Q: The target is inositol monophosphatase from Pseudomonadota: MRYSANLNIILKAIEKATSHMPRDFIELENLQSNPTSAVKFAAACYNRVKQVLADEFSKLRPEYNLIFSDEKNLIRSQDAEYSYIIHPVDGFDNLIRANPDFTVAVALQHRAINGQKESISAAISKVFGGEAFYCEKGFGAYANNRRIRVSRRNSGELLIASEEPSLLTEKNQSLRSYGCRTLELAYVASSRLEKAIFKNQNYELYKPFTLLAKEAGGKIIEEETKIIVSN

The starting minibinder is: LVPLRPGSAEDILRYIDRMLEKWKDDPAYQIKVYKANKELFEDNAEVDKDDPEVYAEIMRVIAKIEARIAELEGLL

Folding the sequences together gives this model.
């Protein structure tokens, strides 16, 4: 299995940014009796990850825009051909509670001559659990060097993550909710969920990561109020 | 880190060379960018050491970066 140096920039930056998070998570567990302290500590973790990622990408790709999930961006040019789309912590409310269902996620996005945006590569790291999910356009989806594909289950029990649970009207549809969109995308891509349904809010910050599900053989349906990522 | 495709390291160096032309009046900044990318390729040399073609390519790229840095250091 062979990849580009561009994916390695993302993977190395994430590894560097997350190197202290196992210790951070233990401290967060100890802080749960004081919710204000837990929130402040989790915010400090978010900002540390953000700063490490910003520093690494600025060193290696100084002319790329950095688009952060908090929308406090580093814009080098309004016409930049490339942007990193960065979630320093996706599932931040889970991190606050020492719930391991959070990720660090980065995608490389290209802006074509006609203004259309496309994802070139994406990585989603479930920090606690040690799973790194990644892809490059046209080269498939992987987790820890193993090819991943969407589920082949179309009957029997189906596991569906949905931000709109009322859409699950059949008895064979079992709801999951992880509180982390990029983790749910990775789970559709890796056959752990048959489907994930998101409300349209803030979708532009998550759209580059649907590349992982697409490279795993999944389908992306964009509707006016929701997005459906499925096997 | 993941193993590199043949030609990927050379493609990246060509990109860096072109991008740094915008910074020709700032040798110190060019050196900083070259050094950061050299470190990345040094890490990749360890990953690809058992692939002679890719390893040789990475080592050629590192040598070219070192030559560029040395030349830029003469302008400081």
């Amino acid at each position: 299995m062979r990849y580009s140096a561009n994916l390695n920039i993302i993977l190395k930056a994430i590894e560097k940014a997350t190197s202290h998070m196992p210790r951070d998570f233990i401290e967060l567990e100890n802080l749960q009796s004081n919710p204000t302290s837990a929130v402040k500590f989790a915010a400090a973790c978010y900002n540390r990850v953000k700063q490490v990622l910003a520093d690494e990408f600025s060193k290696l790709r100084p002319e790329y825009n950095l688009i952060f999930s908090d929308e406090k961006n580093l814009i080098r040019s309004q016409d930049a051909e490339y942007s990193y789309i960065i979630h320093p912590v996706d599932g931040f409310d889970n991190l606050i509670r020492a719930n391991p269902d959070f990720t660090v996620a980065v995608a490389l996005q290209h802006r074509a001559i006609n203004g259309q945006k496309e994802s070139i590569s994406a990585a989603i790291s479930k920090v606690f659990g040690g799973e790194a999910f990644y892809c490059e356009k046209g080269f498939g989806a992987y987790a820890n060097n193993r090819r991943i594909r969407v589920s082949r289950r179309n009957s029997g029990e189906l596991l569906i993550a949905s931000e709109e649970p009322s859409l699950l009207t059949e008895k064979n549809q079992s709801l999951r909710s992880y509180g982390c969109r990029t983790l749910e995308l990775a789970y559709v891509a890796s056959s752990r969920l048959e489907k994930a349904i998101f409300k349209n809010q803030n979708y532009e910050l998550y759209k580059p990561f649907t590349l992982l599900a697409k490279e795993a053989g999944g389908k992306i349906i964009e509707e006016e109020t929701k997005i459906i990522v499925s096997n | 880190l993941v193993p590199l495709r043949p030609g990927s390291a050379e493609d990246i160096l060509r990109y860096i060379d072109r991008m740094l032309e915008k910074w020709k009046d700032d040798p110190a900044y060019q050196i900083k960018v070259y050094k950061a990318n050299k470190e990345l390729f040094e890490d990749n040399a360890e990953v690809d050491k058992d692939d002679p073609e890719v390893y040789a390519e990475i080592m050629r790229v590192i040598a070219k970066i070192e030559a560029r840095i040395a030349e830029l250091e003469g302008l400081l």

A: All structures and outcomes here come from computation, not from experiment.

Q: The first trial makes L4F and P6Q in the binder's opening loop and K22R in helix 1. Is that bad news for binding?

A: The start has no reliable bound position, so its contacts are unknown. Yes, the prediction is bad news. An added aromatic ring and a less constrained loop still leave the binder without a clear placement, so no contacts explain the drop.

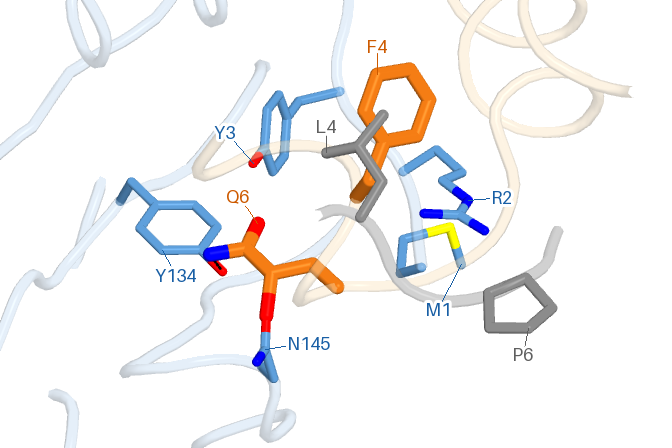
L4F and P6Q near target M1, R2 and Y3, with the old binder overlaid on the new pose, old side chains gray, new ones orange and target residues blue. Dashes in these pictures mark polar contacts in a single prediction; the text goes by what most predictions agree on, which may be fewer bonds.

Q: True or false: R5M with P6E, in the same loop, strengthens binding.

A: False; predicted binding gets weaker. The loop trades a positive charge for a negative one, but with the placement still uncertain, I can't tie that to any target residue.

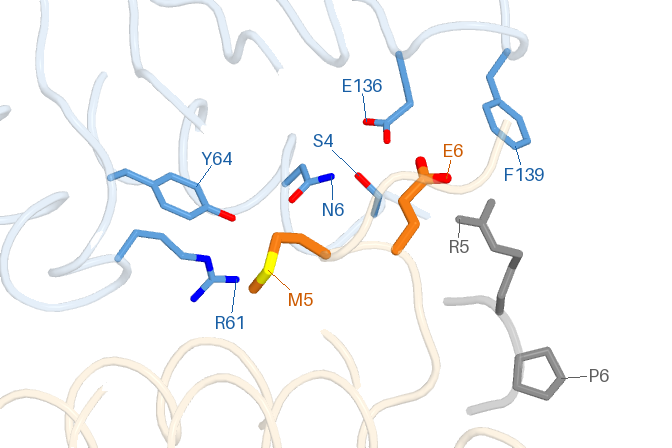
R5M and P6E near target S4, E136 and F139, with the old binder overlaid on the new pose.

Q: Quick sanity check on S8Q and M19I in helix 1: gain, loss, or wash?

A: A predicted loss, again without a trustworthy complex to explain it. The start remains the running best.

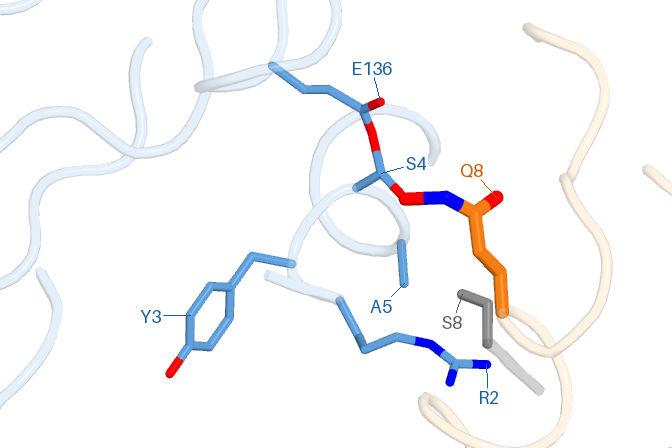
S8Q near target R2, Y3, S4 and A5.

Q: Can I order V2I in the loop, with Y29F and D43E in helix 2, without worrying about losing binding?

A: Yes, binding is predicted to improve, and this becomes the running best. The binder now has a defined position. Its I2 rests against target L7 and Y134, with a backbone hydrogen bond to target N8. Binder F29 meets target P62, and binder E43 forms a salt bridge with target K12. Extra nonpolar contact and a longer acidic side chain may both help, though no mutation is isolated.

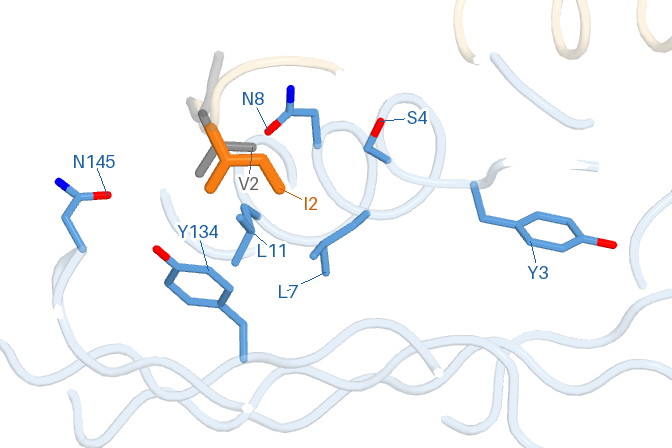
V2I near target L7, N8 and Y134.

Q: Are S8A and I12E in helix 1 bad news?

A: Binder S8 hydrogen-bonds to target S4 and the backbone of target R2 and A5, while binder I12 leans on A5. No, the prediction is very good news, and both mutations carry forward. Binder A8 only grazes target S4, but E12 keeps the A5 contact and adds a salt bridge to target R61. Binder R5 also gains contact with target Y3. The new charge pair plausibly outweighs the lost hydrogen bonds, although alanine may contribute by favoring the helix.

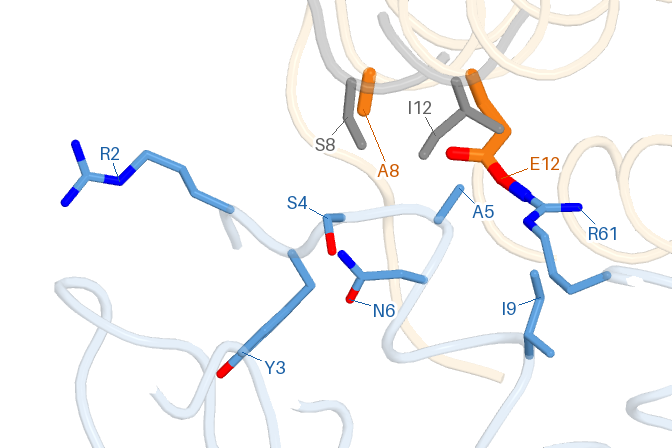
I12E and S8A near target S4, A5 and R61.

Q: True or false: M19Y with E43D strengthens binding.

A: Binder M19 lies against the target loop at R61, P62 and E63, and binder E43 pairs with target K12. False; modelled binding weakens. The shorter D43 keeps the salt bridge but no longer lies along K12. Y19 loses R61, and binder W23 and V33 lose their contacts with that loop, perhaps because the rigid ring displaces its neighbors.

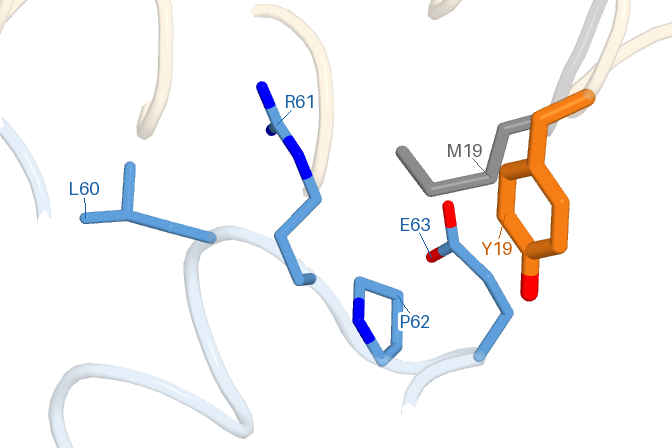
M19Y near target R61, P62 and E63.

Q: Quick check on the loop mutations I2V and R5M: gain, loss, or wash?

A: Binder I2 touches target Y3, L7, L11 and Y134. Binder R5 contacts target R2 through S4 and F139, and forms a salt bridge with E136. A predicted loss. V2 no longer reaches Y3 or L11, and M5 retains only contact with R2. A less filled hydrophobic patch and a missing charge pair are both likely costs.

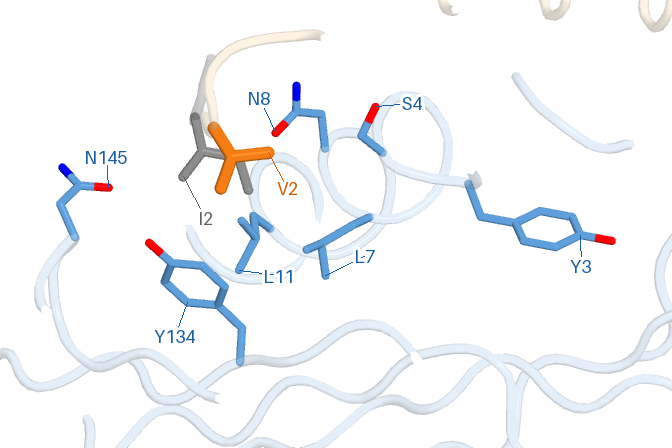
I2V near target Y3, L7, L11 and Y134.

Q: Can I order V33R and A36S in helix 2 without losing binding?

A: Binder V33 sits on target P62, and A36 on target K59. No, predicted binding drops sharply. Both contacts persist, and R33 even hydrogen-bonds to the K59 backbone, but binder N37 loses its hydrogen bond to target R61. A long cation may fit poorly near the positive K59 and R61.

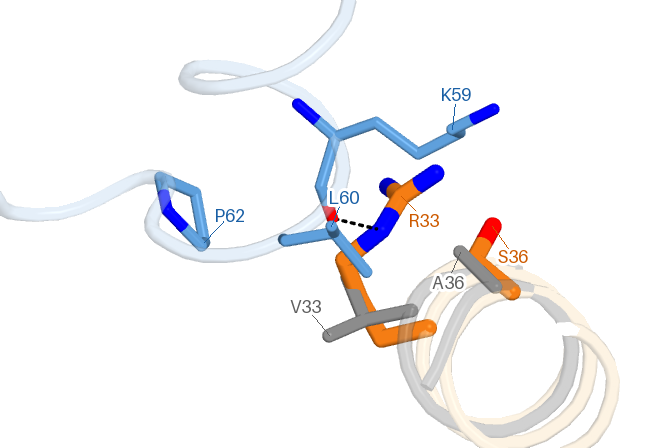
V33R and A36S near target K59, L60 and P62.

Q: Are V33D and N37E, in that same helix, bad news?

A: They replace the valine on target P62 and the asparagine bonded to target R61. Yes, very bad news in the prediction. Binder E37 gains a salt bridge with R61 and touches target L60, but D33 leaves P62 and binder W23 loses target E63. The new charge pair apparently cannot make up for the lost nonpolar fit.

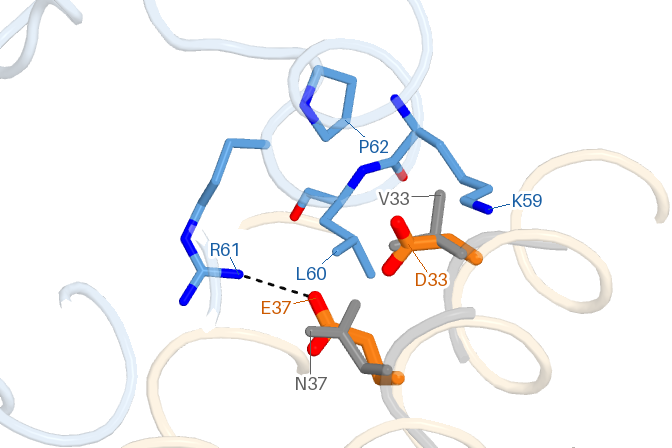
N37E and V33D near target L60, R61 and P62.

Q: True or false: M19K with E43Y strengthens binding.

A: Binder M19 still covers target R61 through E63, and E43 pairs with target K12. False; predicted binding gets much weaker. Binder K19 finds a salt bridge with target E81 but leaves R61 and P62, while Y43 touches K12 without balancing its charge. Binder W23 also loses P62, and N37 its bond to R61, so the damage may come from both sites.

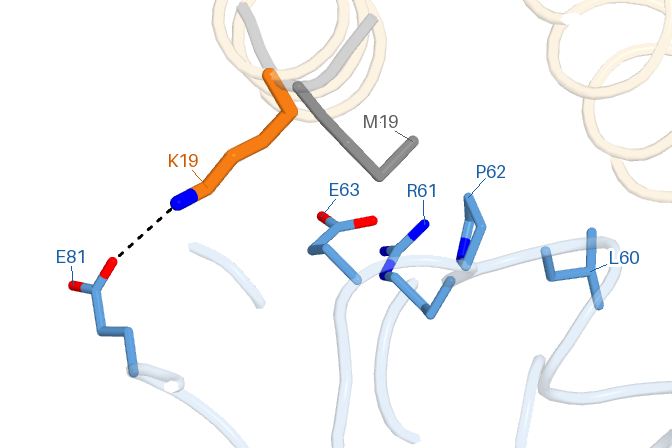
M19K near target P62, E63 and E81.

Q: Sanity check on I2N, Y15I and V33Q: gain, loss, or wash?

A: Binder I2 occupies the patch around target L7, and V33 meets target P62. In helix 1, binder Y15 touches target Y64 and Y82 and hydrogen-bonds to E63. A large predicted loss, with no dependable placement left. Putting polar amides at two nonpolar contacts is a plausible cause, though the mutations cannot be separated.

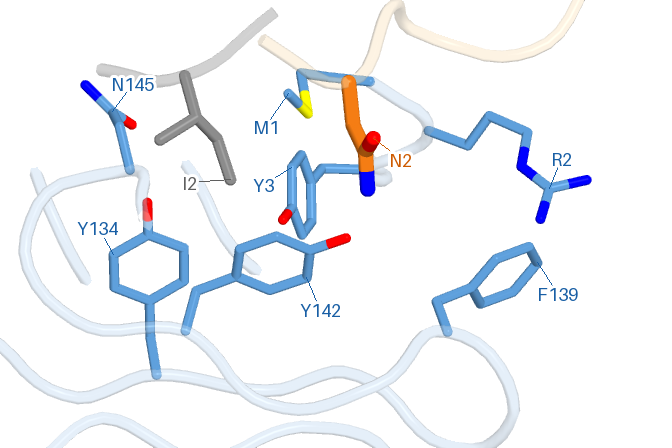
I2N near target Y3 and Y134, with the variant overlaid on the earlier design's pose.

Q: Can I order Y15I with N44G without losing binding?

A: Binder Y15 has the contacts just described, and N44, in helix 2, hydrogen-bonds to target N8. Yes, binding is expected to improve, making this the running best. Binder I15 only brushes target R61 and Y64, G44 has no lasting contact, and binder K22 now reaches target E63. These contacts don't readily explain the gain.

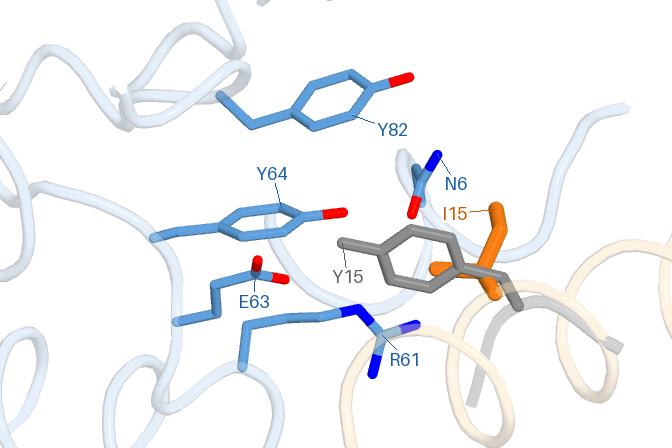
Y15I near target R61, E63, Y64 and Y82.

Q: Are L1T, at the binder's tip, and L40V, in helix 2, bad news?

A: Binder L1 rests on target N8 and K12, and L40 on target I9 and K12. Yes, predicted binding falls. T1 makes only glancing contact, and V40 switches to target L60. Leucine's length may be needed to reach the target helix carrying K12.

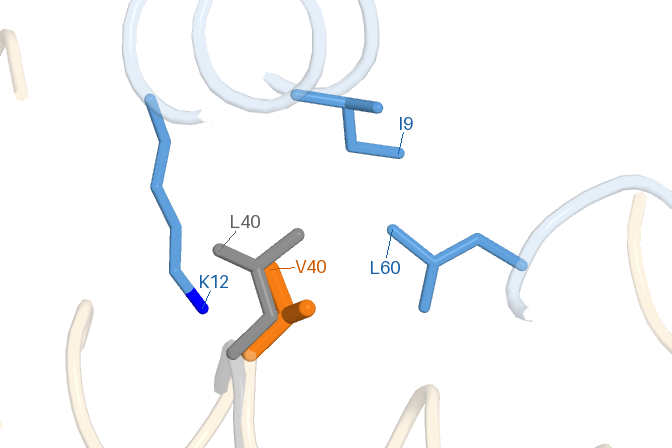
L40V near target I9, K12 and L60.

Q: True or false: P3K with I15Y strengthens binding.

A: Binder P3 shares a backbone hydrogen bond with target Y3, and I15 skims target R61 and Y64. True, predicted binding improves, and both mutations join the running best. The restored Y15 contacts target M1, Y64 and Y82 and hydrogen-bonds to E63. K3 hardly engages, but the binder loop rearranges, giving up backbone bonds to Y3 and forming others from R5 to target S4 and from P6 to target R2. Either change could help; tyrosine's earlier removal accompanies a gain too, so it cannot simply take the credit.

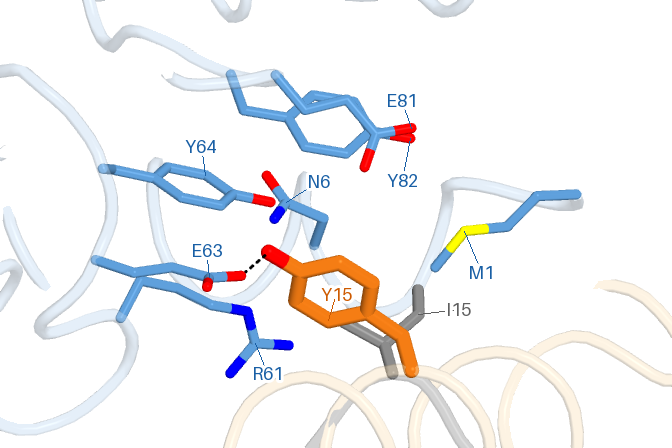
I15Y near target M1, E63, Y64 and Y82.

Q: Quick check on G7Y, E12D and V33M: gain, loss, or wash?

A: Binder G7, in the loop, grazes target R2. E12 touches target M1 and A5 and pairs with R61, and V33 meets target P62. A large predicted loss, and the bound position becomes uncertain. Aspartate may fall short of R61, or the larger residues may disrupt the loop and crowd P62.

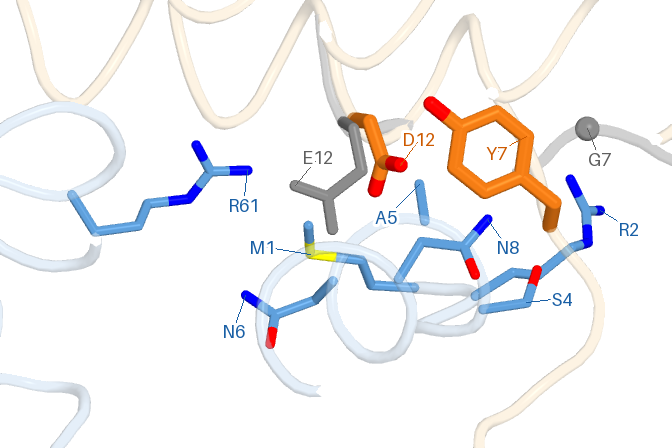
E12D and G7Y near target R2, A5 and R61, with the variant overlaid on the earlier design's pose.

Q: Can I order A8L and M19N without losing binding?

A: Binder A8 lightly touches target R2, S4 and A5, while M19 lies on target P62 and E63. No, predicted binding drops steeply, leaving no reliable placement. Leucine may be too bulky there, and asparagine too short and polar to replace methionine.

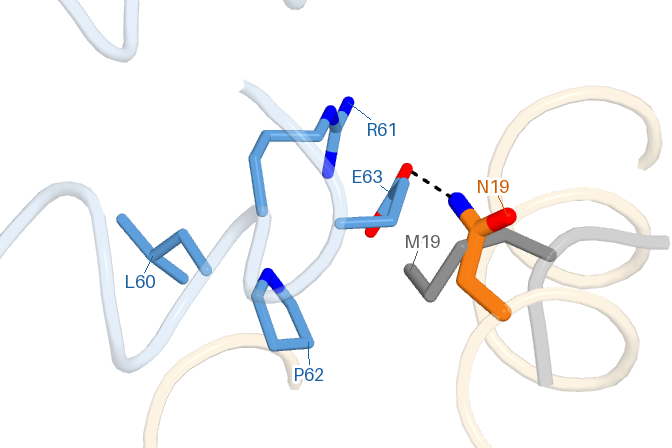
M19N near target R61, P62 and E63.

Q: Are L1H, K3H and L4W in the binder loop bad news?

A: Binder L1 contacts target N8, K3 brushes target S4, and L4 sits on target S4 and A5. Yes, the prediction is much worse. H3 and W4 make backbone hydrogen bonds to target Y3 and R2 respectively, but H1 leaves N8, and binder I2 loses target Y134 and its bond to N8. The rings seem to pull I2 out of place.

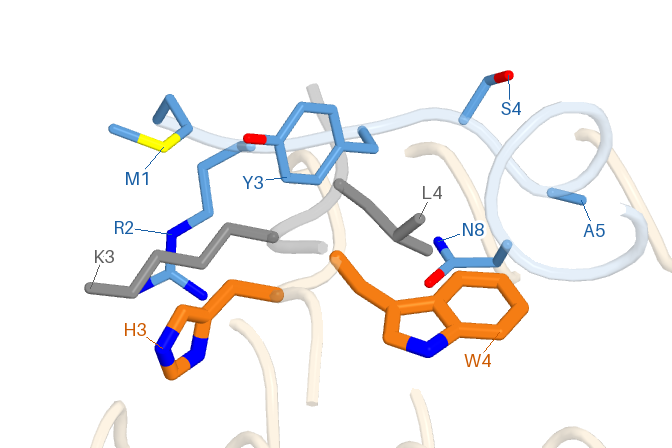
L4W and K3H near target R2, Y3, A5 and N8.

Q: True or false: L4H, A8R and V33A together strengthen binding.

A: Binder L4 and A8 lie by target S4 and A5, and V33 on target P62. False; modelled binding is far weaker. The binder shifts, the new residues make only faint contacts, and binder R5 loses its salt bridge to target E136. Crowding at position 8 and reduced nonpolar contact are possible causes.

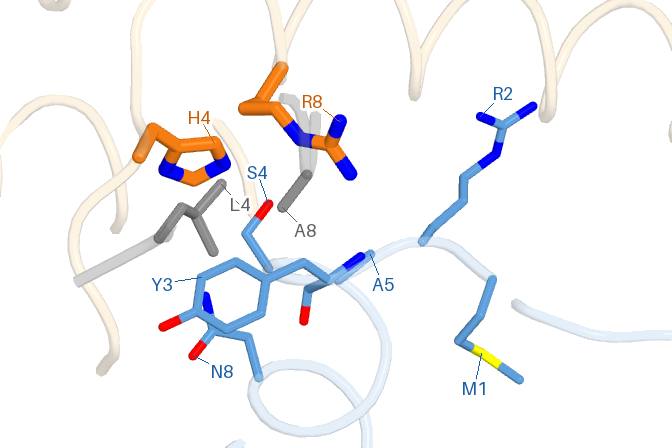
L4H and A8R near target R2, S4, A5 and N8.

Q: Which design comes out best overall?

A: The one carrying V2I, P3K, S8A, I12E, Y29F, D43E and N44G. It has a confidently modelled interface and is predicted to bind far better than the start: LIKLRPGAAEDELRYIDRMLEKWKDDPAFQIKVYKANKELFEEGAEVDKDDPEVYAEIMRVIAKIEARIAELEGLL

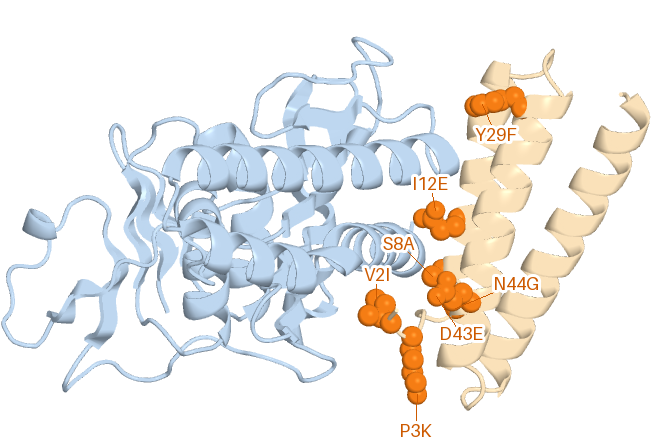
The final complex, with the target pale blue, the binder pale orange and side chains that differ from the start as orange spheres.

Q: What does this target want from a binder?

A: The predictions favor isoleucine at binder position 2 against target L7 and Y134, with leucines at 1, 4 and 40 along the target helix spanning S4 to K12. They favor matched charges: binder R5 with target E136, E12 with target R61 and E43 with target K12. Binder D11 and R18 also pair with target R2 and E81, though neither is varied.

Around target P62, they favor a nonpolar cluster of binder M19, W23, F29 and V33, flanked by hydrogen bonds from binder Y15 and N37. Binder position 8 appears best kept small.

Because the mutations come in groups, the warnings are inferences: avoid charged or polar residues at binder positions 19 and 33, shorter acids at 12 and 43, and bulky rings in the opening loop. A new salt bridge is not enough for a predicted gain when the fit around target P62 is lost.